# Editing a minibinder against a Clostridium beijerinckii UTRA domain

The target is a UTRA domain-containing protein from Clostridium beijerinckii.

Target sequence: MQKKLNITDEYIYKILRLRSIDNDPQILEETYMPIYVIPGLKEKHLEGSIYDYITNELGFKIQSAHISIKGDEANSNDKLYLNLTESDFIIELEKICYLENGKIFEYSKTHHRYDVFKFNTVLVNNI

Starting binder sequence: MSKKIKIKIENKGKEYELSIDKETGDIEVPDDFPPQDLVSILYVMKNGKEPKAALLRLKDKDGNYRYYKHILE

In silico complex, binder last:
Amino acid sequence: MQKKLNITDEYIYKILRLRSIDNDPQILEETYMPIYVIPGLKEKHLEGSIYDYITNELGFKIQSAHISIKGDEANSNDKLYLNLTESDFIIELEKICYLENGKIFEYSKTHHRYDVFKFNTVLVNNI
Amino acid sequence: MSKKIKIKIENKGKEYELSIDKETGDIEVPDDFPPQDLVSILYVMKNGKEPKAALLRLKDKDGNYRYYKHILE
């Protein structure tokens, strides 16, 4: 994890969140943020959008995110919190996010229920 | 030698005892705890491994949030 955030000997927020739609748990999120880059997370930011905090309150500009998506077996937390069984699997989305100043501000892994995950993108050709 | 912190919480009129591993921040809930009522945990971690504080967010019967703060050091 420290290598993914490109840091050593620092304090980090670790955020576990269960996200539900219509009281149906769908996503288990595990997020890491270096505190010296993203300070001052509070209860209201957990209730709302952490990205709104970063961009609107802290005034940082997000440059890019490197995303990896794979299937994996549901682990014990996935089964417990997402109501999954031994035969179920999850879609894992792994993300490393950068500020415009080149700093990594977020590493996250999210486990999505396989039956609700969708990924849509638009690829553009720059000439 | 104990590397776990016991945390007492009240959820929907019942008391529960949760466990946090001091080295990893892994949380264990009792079998009779409704796991979807624990909606988030924010840890402050040292070096990505050592949890120093935890903020737990629970959802009550009315859909409102209730918070528990614990210093783990």

All structures and binding changes described here are computed predictions, and none has been checked by experiment.

## Round 1: I27→V + Q36→D + M45→V

The binder's I27 grazes target Y81, its loop residue Q36 rests on target L18 and P25 and hydrogen-bonds to L80 and N83, and its M45 pairs with the target's I12 backbone while covering I12 and K14. Of the starting design and this variant, the better predicted binder is by far the start, which remains the baseline. The variant has no reliable bound model, so the damage cannot be traced to one edit.

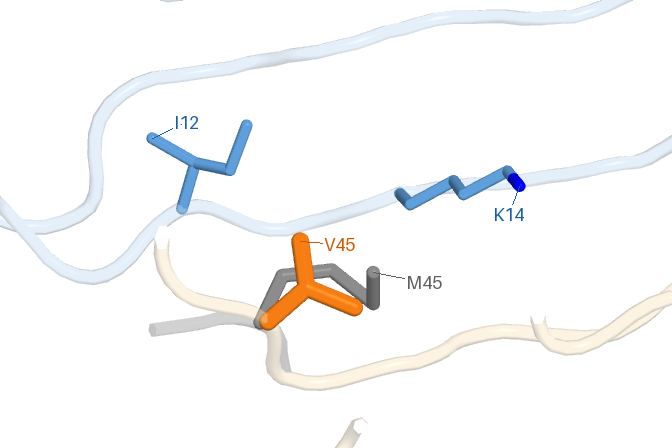
M45→V beside target I12 and K14, with the old side chain gray, the new one orange and target residues blue. In every panel, a dashed line is a polar contact in that particular model; the text follows the consensus of the predictions, so the two can differ.

## Round 2: K46→V

K46, at the end of the binder's fourth strand, lies against target Y11. With valine there, the binder is expected to underperform the baseline. Valine still touches Y11, but binder K59 loses a hydrogen bond to target N23. The lysine's charge may be useful near the target's acidic D9 and E10, and K46 stays.

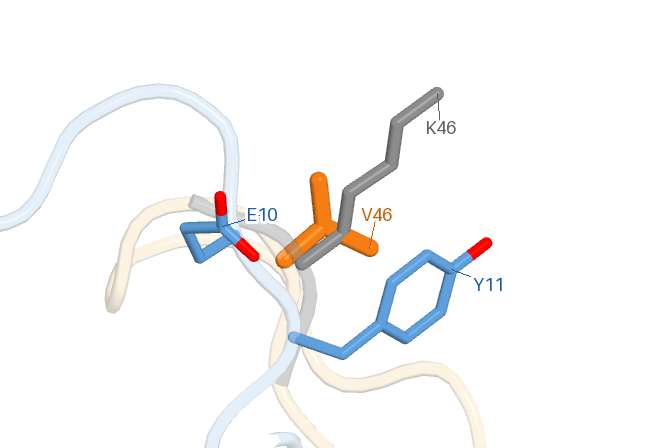
K46→V beside target E10 and Y11.

## Round 3: Q36→R + L38→E + Y43→D

Binder Q36 bridges target L18, P25, L80 and N83, binder L38 brushes target L18 and Y81, and binder Y43 meets target K14 through both backbone and ring. Under these edits, predicted affinity falls steeply. No dependable complex emerges. Three new charges against largely nonpolar contacts may be too costly to bury, and all are dropped.

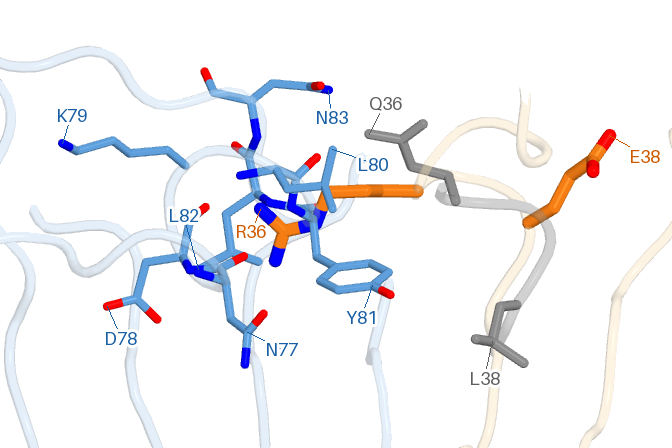
Q36→R and L38→E, superimposed on the baseline pose, near target L80, Y81 and N83.

## Round 4: L42→V + V44→R + N47→F

Binder L42 sits on target Y13, I15 and L46, binder V44 on target Y13 and I35, and the binder's loop residue N47 hydrogen-bonds to target Q2 and E10. Adding these edits should make binding much weaker. F47 reaches a patch including target L5, I7 and Y32, but binder I41 and Y65 lose their packing. Arginine plausibly suits the greasy site at 44 poorly, though its share is unknown. The baseline stands.

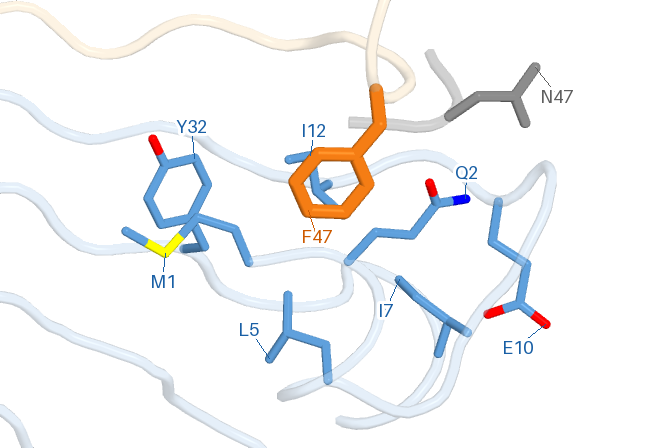
N47→F among target M1, Q2, L5, I7, I12 and Y32.

## Round 5: K52→R

K52, on the binder's fifth strand, only skims target Y11. With arginine, the modelled complex holds together about as before. The contact remains marginal, as one might expect from exchanging two long cations at the rim, and the edit is not kept.

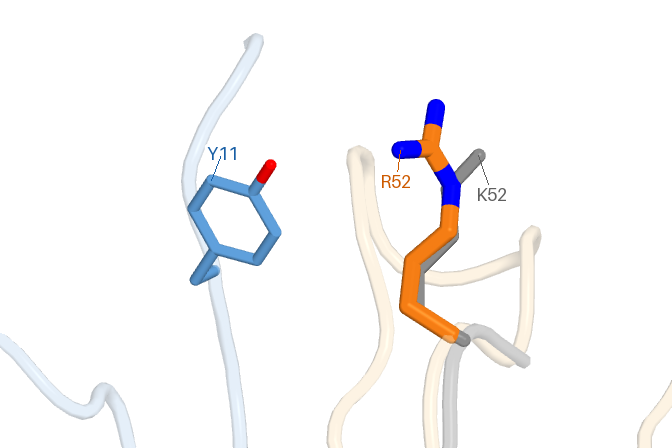
K52→R near target Y11.

## Round 6: D26→E

D26, on the binder's third strand, makes glancing contact with target K14. Of the baseline and this variant, the better predicted binder is the variant, which becomes the new baseline. E26 has no persistent target contact. Binder Y43 gains packing on target L16, while hydrogen bonds from binder Q36 to target L80 and from binder K59 to target N23 disappear. These shifts do not clearly explain the gain.

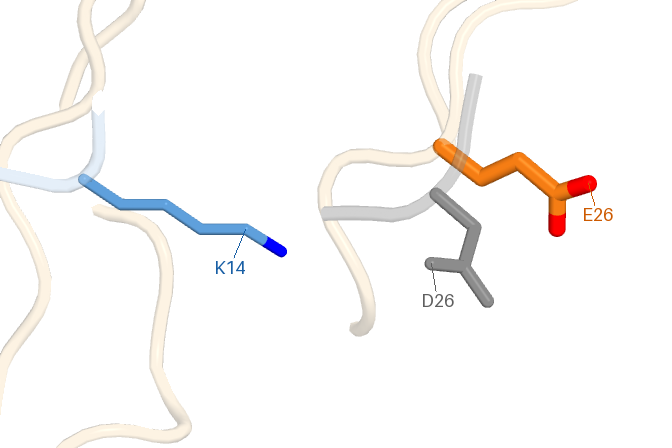
D26→E near target K14.

## Round 7: V44→I

V44, on the binder's fourth strand, nestles against target Y13 and I35. With isoleucine in its place, the binder is predicted to track the baseline closely. I44 keeps both contacts and adds target Y11, so the site seems to accept an extra carbon without rewarding it. Valine stays.

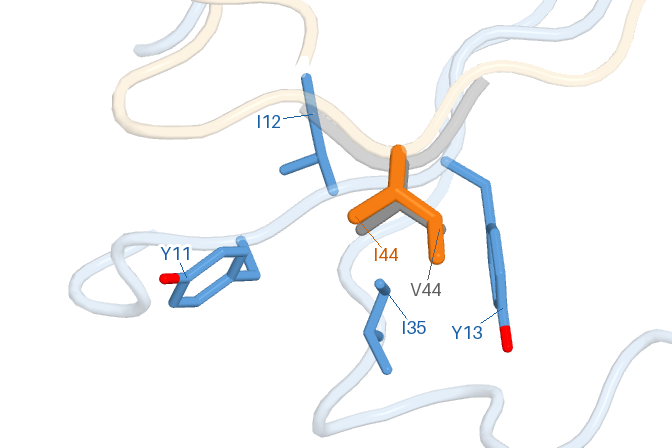
V44→I against target Y11, Y13 and I35.

## Round 8: Y43→F + V44→L + M45→G

These consecutive binder residues cover the target's strand: Y43 lies on K14 and L16, V44 on Y13 and nearby I35, and M45 on I12 and K14. Under the edits, computed affinity drops sharply. Backbone pairing survives, but F43 loses L16, L44 trades I35 for target Y11, and G45 has no side chain to pack. This suggests that pairing alone is insufficient, and the set is discarded.

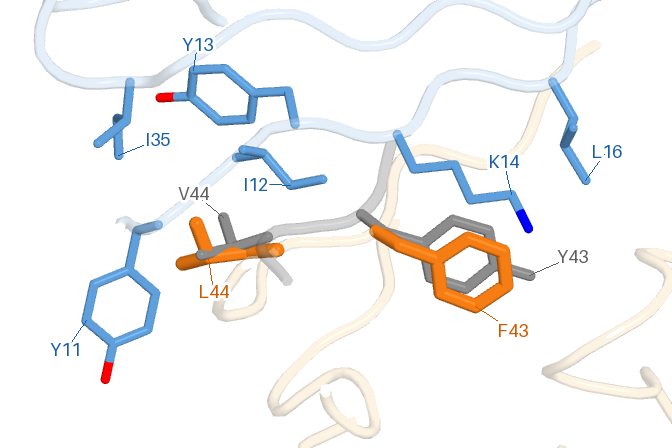
Y43→F and V44→L beside target Y11, Y13, K14, L16 and I35.

## Round 9: L42→M + L55→Y + Y67→R

Binder L42 contacts target Y13, I15 and L46. Binder L55 and Y67 lean on E43 in a target helix, and Y67 also touches and hydrogen-bonds to target E47. Together the edits should make binding far weaker. M42 additionally reaches target K42 and E43, and R67 forms a salt bridge with E47 but stops packing on it. The new side chains may fit the helix less well, and none is retained.

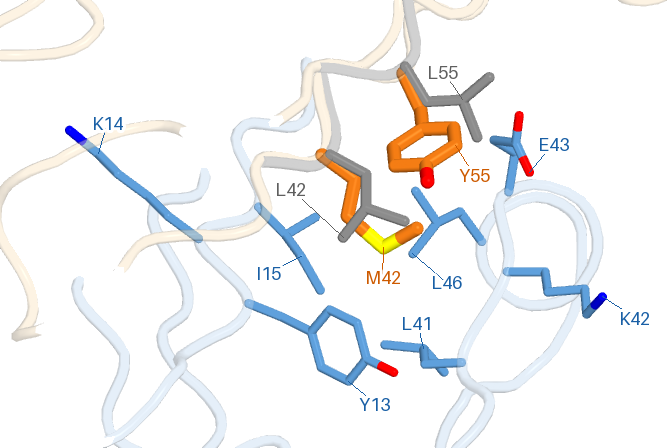
L42→M and L55→Y near target Y13, I15, K42, E43 and L46.

## Round 10: V44→Y

The binder's V44 touches target Y13 and I35. With tyrosine there, the modelled complex weakens, so valine remains. The ring reaches target Y11 and keeps I35 but loses Y13. Since isoleucine keeps Y13 and is tolerated, the site probably prefers a compact aliphatic group.

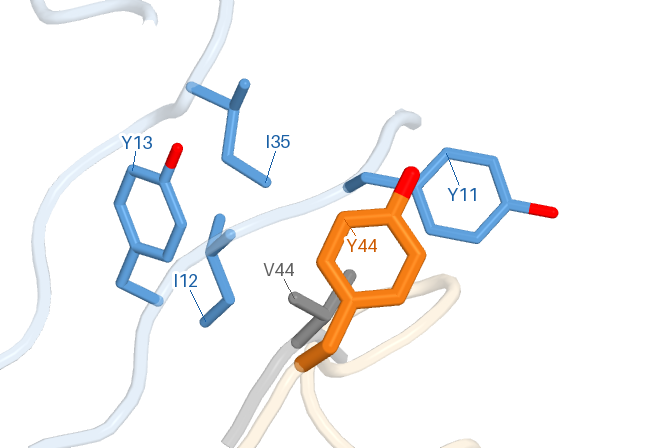
V44→Y against target Y11, Y13 and I35.

## Round 11: K46→E

This edit reverses the charge of binder K46, which rests on target Y11. Between variant and baseline, the predictions favor the baseline. E46 keeps the packing and adds a hydrogen bond to Y11, while binder N47 loses one to the target's D9 backbone. Both valine and glutamate fall short here, consistent with a preference for positive charge near target D9 and E10.

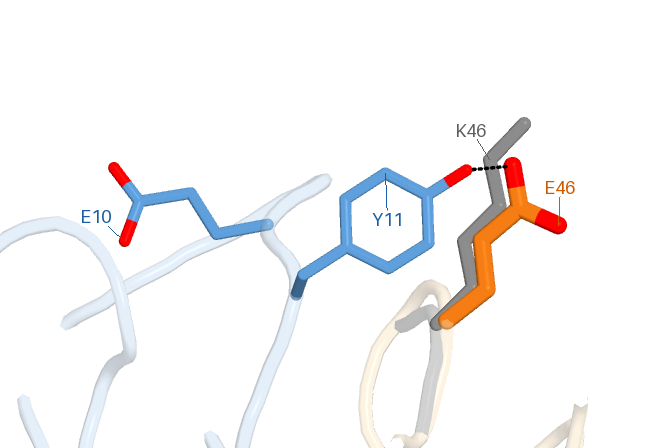
K46→E beside target E10 and Y11.

## Round 12: I41→L + N47→S + Y67→L

Binder I41 pairs with and packs against target L16, binder N47 hydrogen-bonds to target Q2, D9 and E10, and binder Y67 holds target E43 and E47. Carrying these edits, the binder is expected to fall far below the baseline, which stays. The variant cannot be placed reliably on the target, perhaps because three separate anchors change at once.

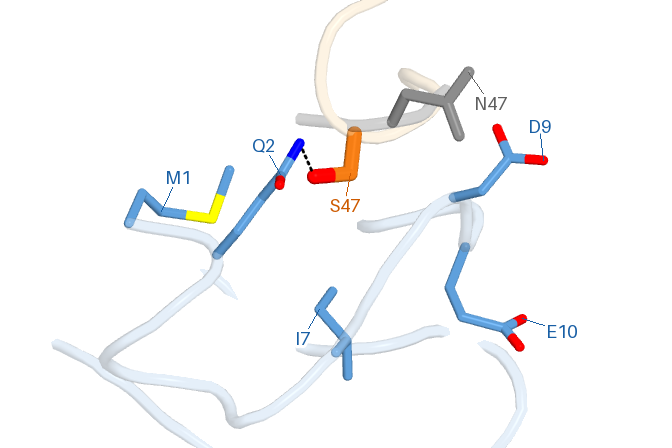
N47→S near target Q2, D9 and E10.

## Round 13: V39→F

V39 opens the binder's fourth strand, pairing with the backbone of target L18. Under this edit, predicted affinity goes down a long way. The pairing persists, but binder Q36 switches a hydrogen bond from target Y81 to L80, and binder R57 loses packing on target L46. The ring gains no target contact and may distort the surrounding binder structure, so valine is kept.

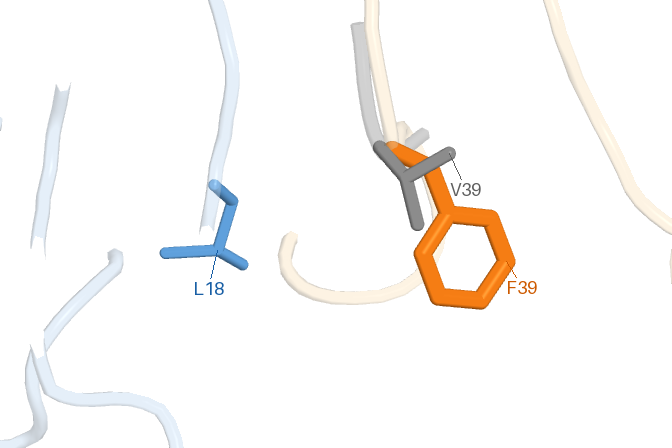
V39→F beside target L18.

## Round 14: I41→Y

Binder I41 meets target L16 through both backbone and side chain. Putting tyrosine here should make binding much weaker. No convincing bound arrangement remains to inspect, but a large ring with a polar tip plausibly crowds the seam between the paired strands. The baseline is unchanged.

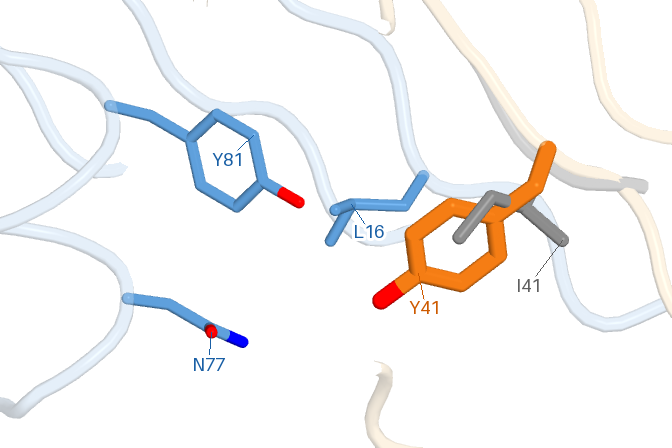
I41→Y near target L16, N77 and Y81.

## Round 15: N47→D

Binder N47 bonds through its backbone to target Q2 and E10, and through its side chain to the target's D9 backbone. With aspartate, the predicted complex is about as stable as before. Lacking the amide donor, D47 loses the D9 bond but keeps the others, suggesting that this side-chain bond matters little. The edit is not adopted.

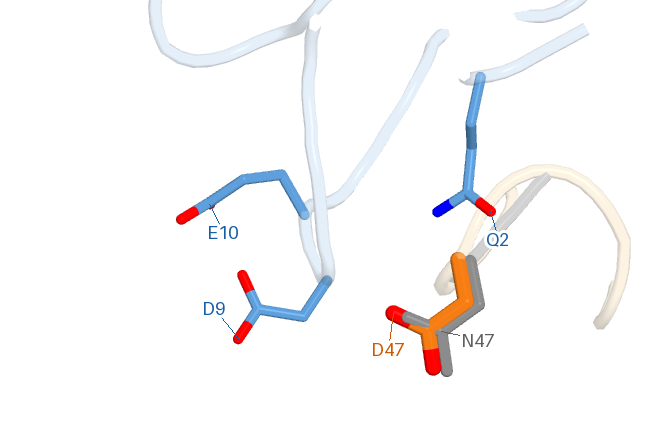
N47→D beside target Q2, D9 and E10.

## Round 16: L55→Y

Binder L55, which lies against target E43, now changes alone. Of the two designs, the baseline is the better predicted binder. Y55 still touches E43, but binder L42 shifts from target L46 toward K42, so the ring may disturb its neighbor's seating. The penalty is smaller than in round 9, implying that the other edits contribute there.

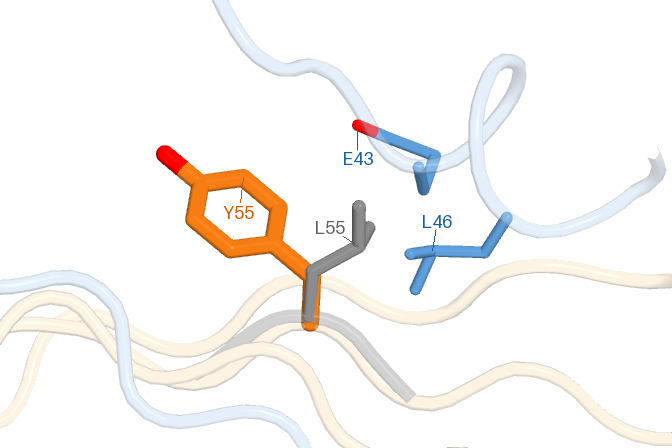
L55→Y against target E43 and L46.

## Round 17: V44→A + L55→F + R57→Q

Binder V44 covers target Y13 and I35, binder L55 meets target E43, and binder R57 touches target L46 and hydrogen-bonds to its backbone. With these edits, the binder is predicted to trail the baseline badly, and they are dropped. There is no trustworthy model of the complex. Lost packing at 44 and aromatic bulk at 55 are both plausible causes.

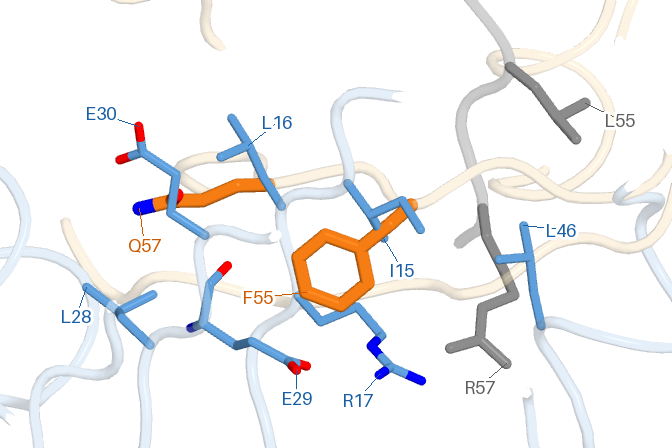
L55→F and R57→Q, superimposed on the baseline pose, near target I15, R17, E30 and L46.

## Round 18: S40→D + Y43→V + K69→L

Binder S40 rests on target R17, binder Y43 spans target K14 and L16, and binder K69 just reaches target E43. Under these edits, computed affinity declines heavily. D40 gains a salt bridge to R17, but V43 keeps only backbone pairing, binder M45 loses K14, and L69 makes no lasting contact. The lost packing may outweigh the new ion pair, and the baseline holds.

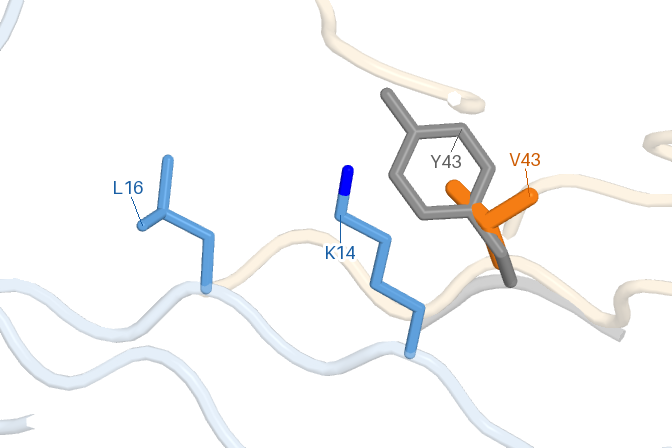
Y43→V beside target K14 and L16.

## Round 19: I41→V + K52→V + R57→A

Binder I41 pairs with and leans on target L16, binder K52 grazes target Y11, and binder R57 touches and hydrogen-bonds to target L46. Adding these edits should make binding tighter, and all three are carried forward. V41 retains only backbone pairing, V52 remains peripheral, and A57 has no regular contact. The contacts do not explain the gain. Smaller side chains might let the surfaces settle together, but no single edit can take the credit.

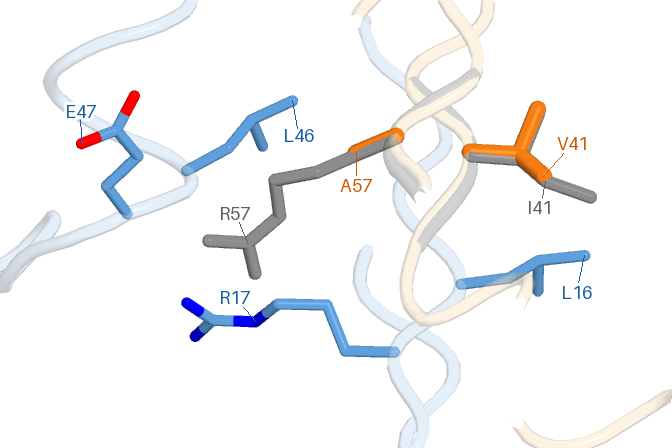
I41→V and R57→A near target L16, R17, L46 and E47.

## The resulting design: D26→E + I41→V + K52→V + R57→A

The best design combines rounds 6 and 19 and is predicted to bind far better than the start.

Final sequence: MSKKIKIKIENKGKEYELSIDKETGEIEVPDDFPPQDLVSVLYVMKNGKEPVAALLALKDKDGNYRYYKHILE

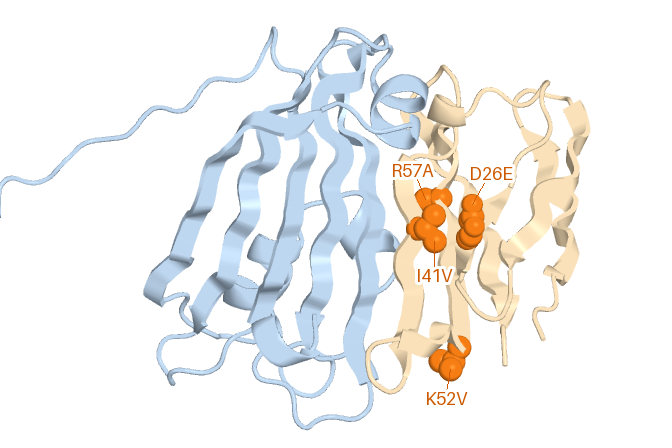
The final complex, with the target pale blue, the binder pale orange and side chains that differ from the start as orange spheres.

## What this target wants

The predictions favor a binder strand, residues 39 to 46, that pairs with the target's backbone at L18, L16, K14 and I12. Its side chains seem to matter too: aliphatic L42 and V44 flank target Y13, while the larger Y43 and M45 cover target I12, K14 and L16. Compact branched residues suit binder positions 39, 41 and 44, and lysine is preferred at 46.

At one end of this strand, binder P35 and Q36 engage the target around Y81, and at the other, binder position 47 supplies backbone bonds with either asparagine or aspartate. Binder L55, Y65 and Y67 cover the target helix bearing E43, L46 and E47, and in the final model binder K69 adds a salt bridge to E43. Glutamate is favored at binder position 26, for unclear reasons.

The predictions argue against aromatic rings at binder positions 39, 41, 44 and 55, against removing the positive charge at 46, and against combinations that strip packing from 43 or 45. New salt bridges do not rescue the variants that gain them in rounds 4, 9 and 18, so a close fit along the paired strand appears to be the priority.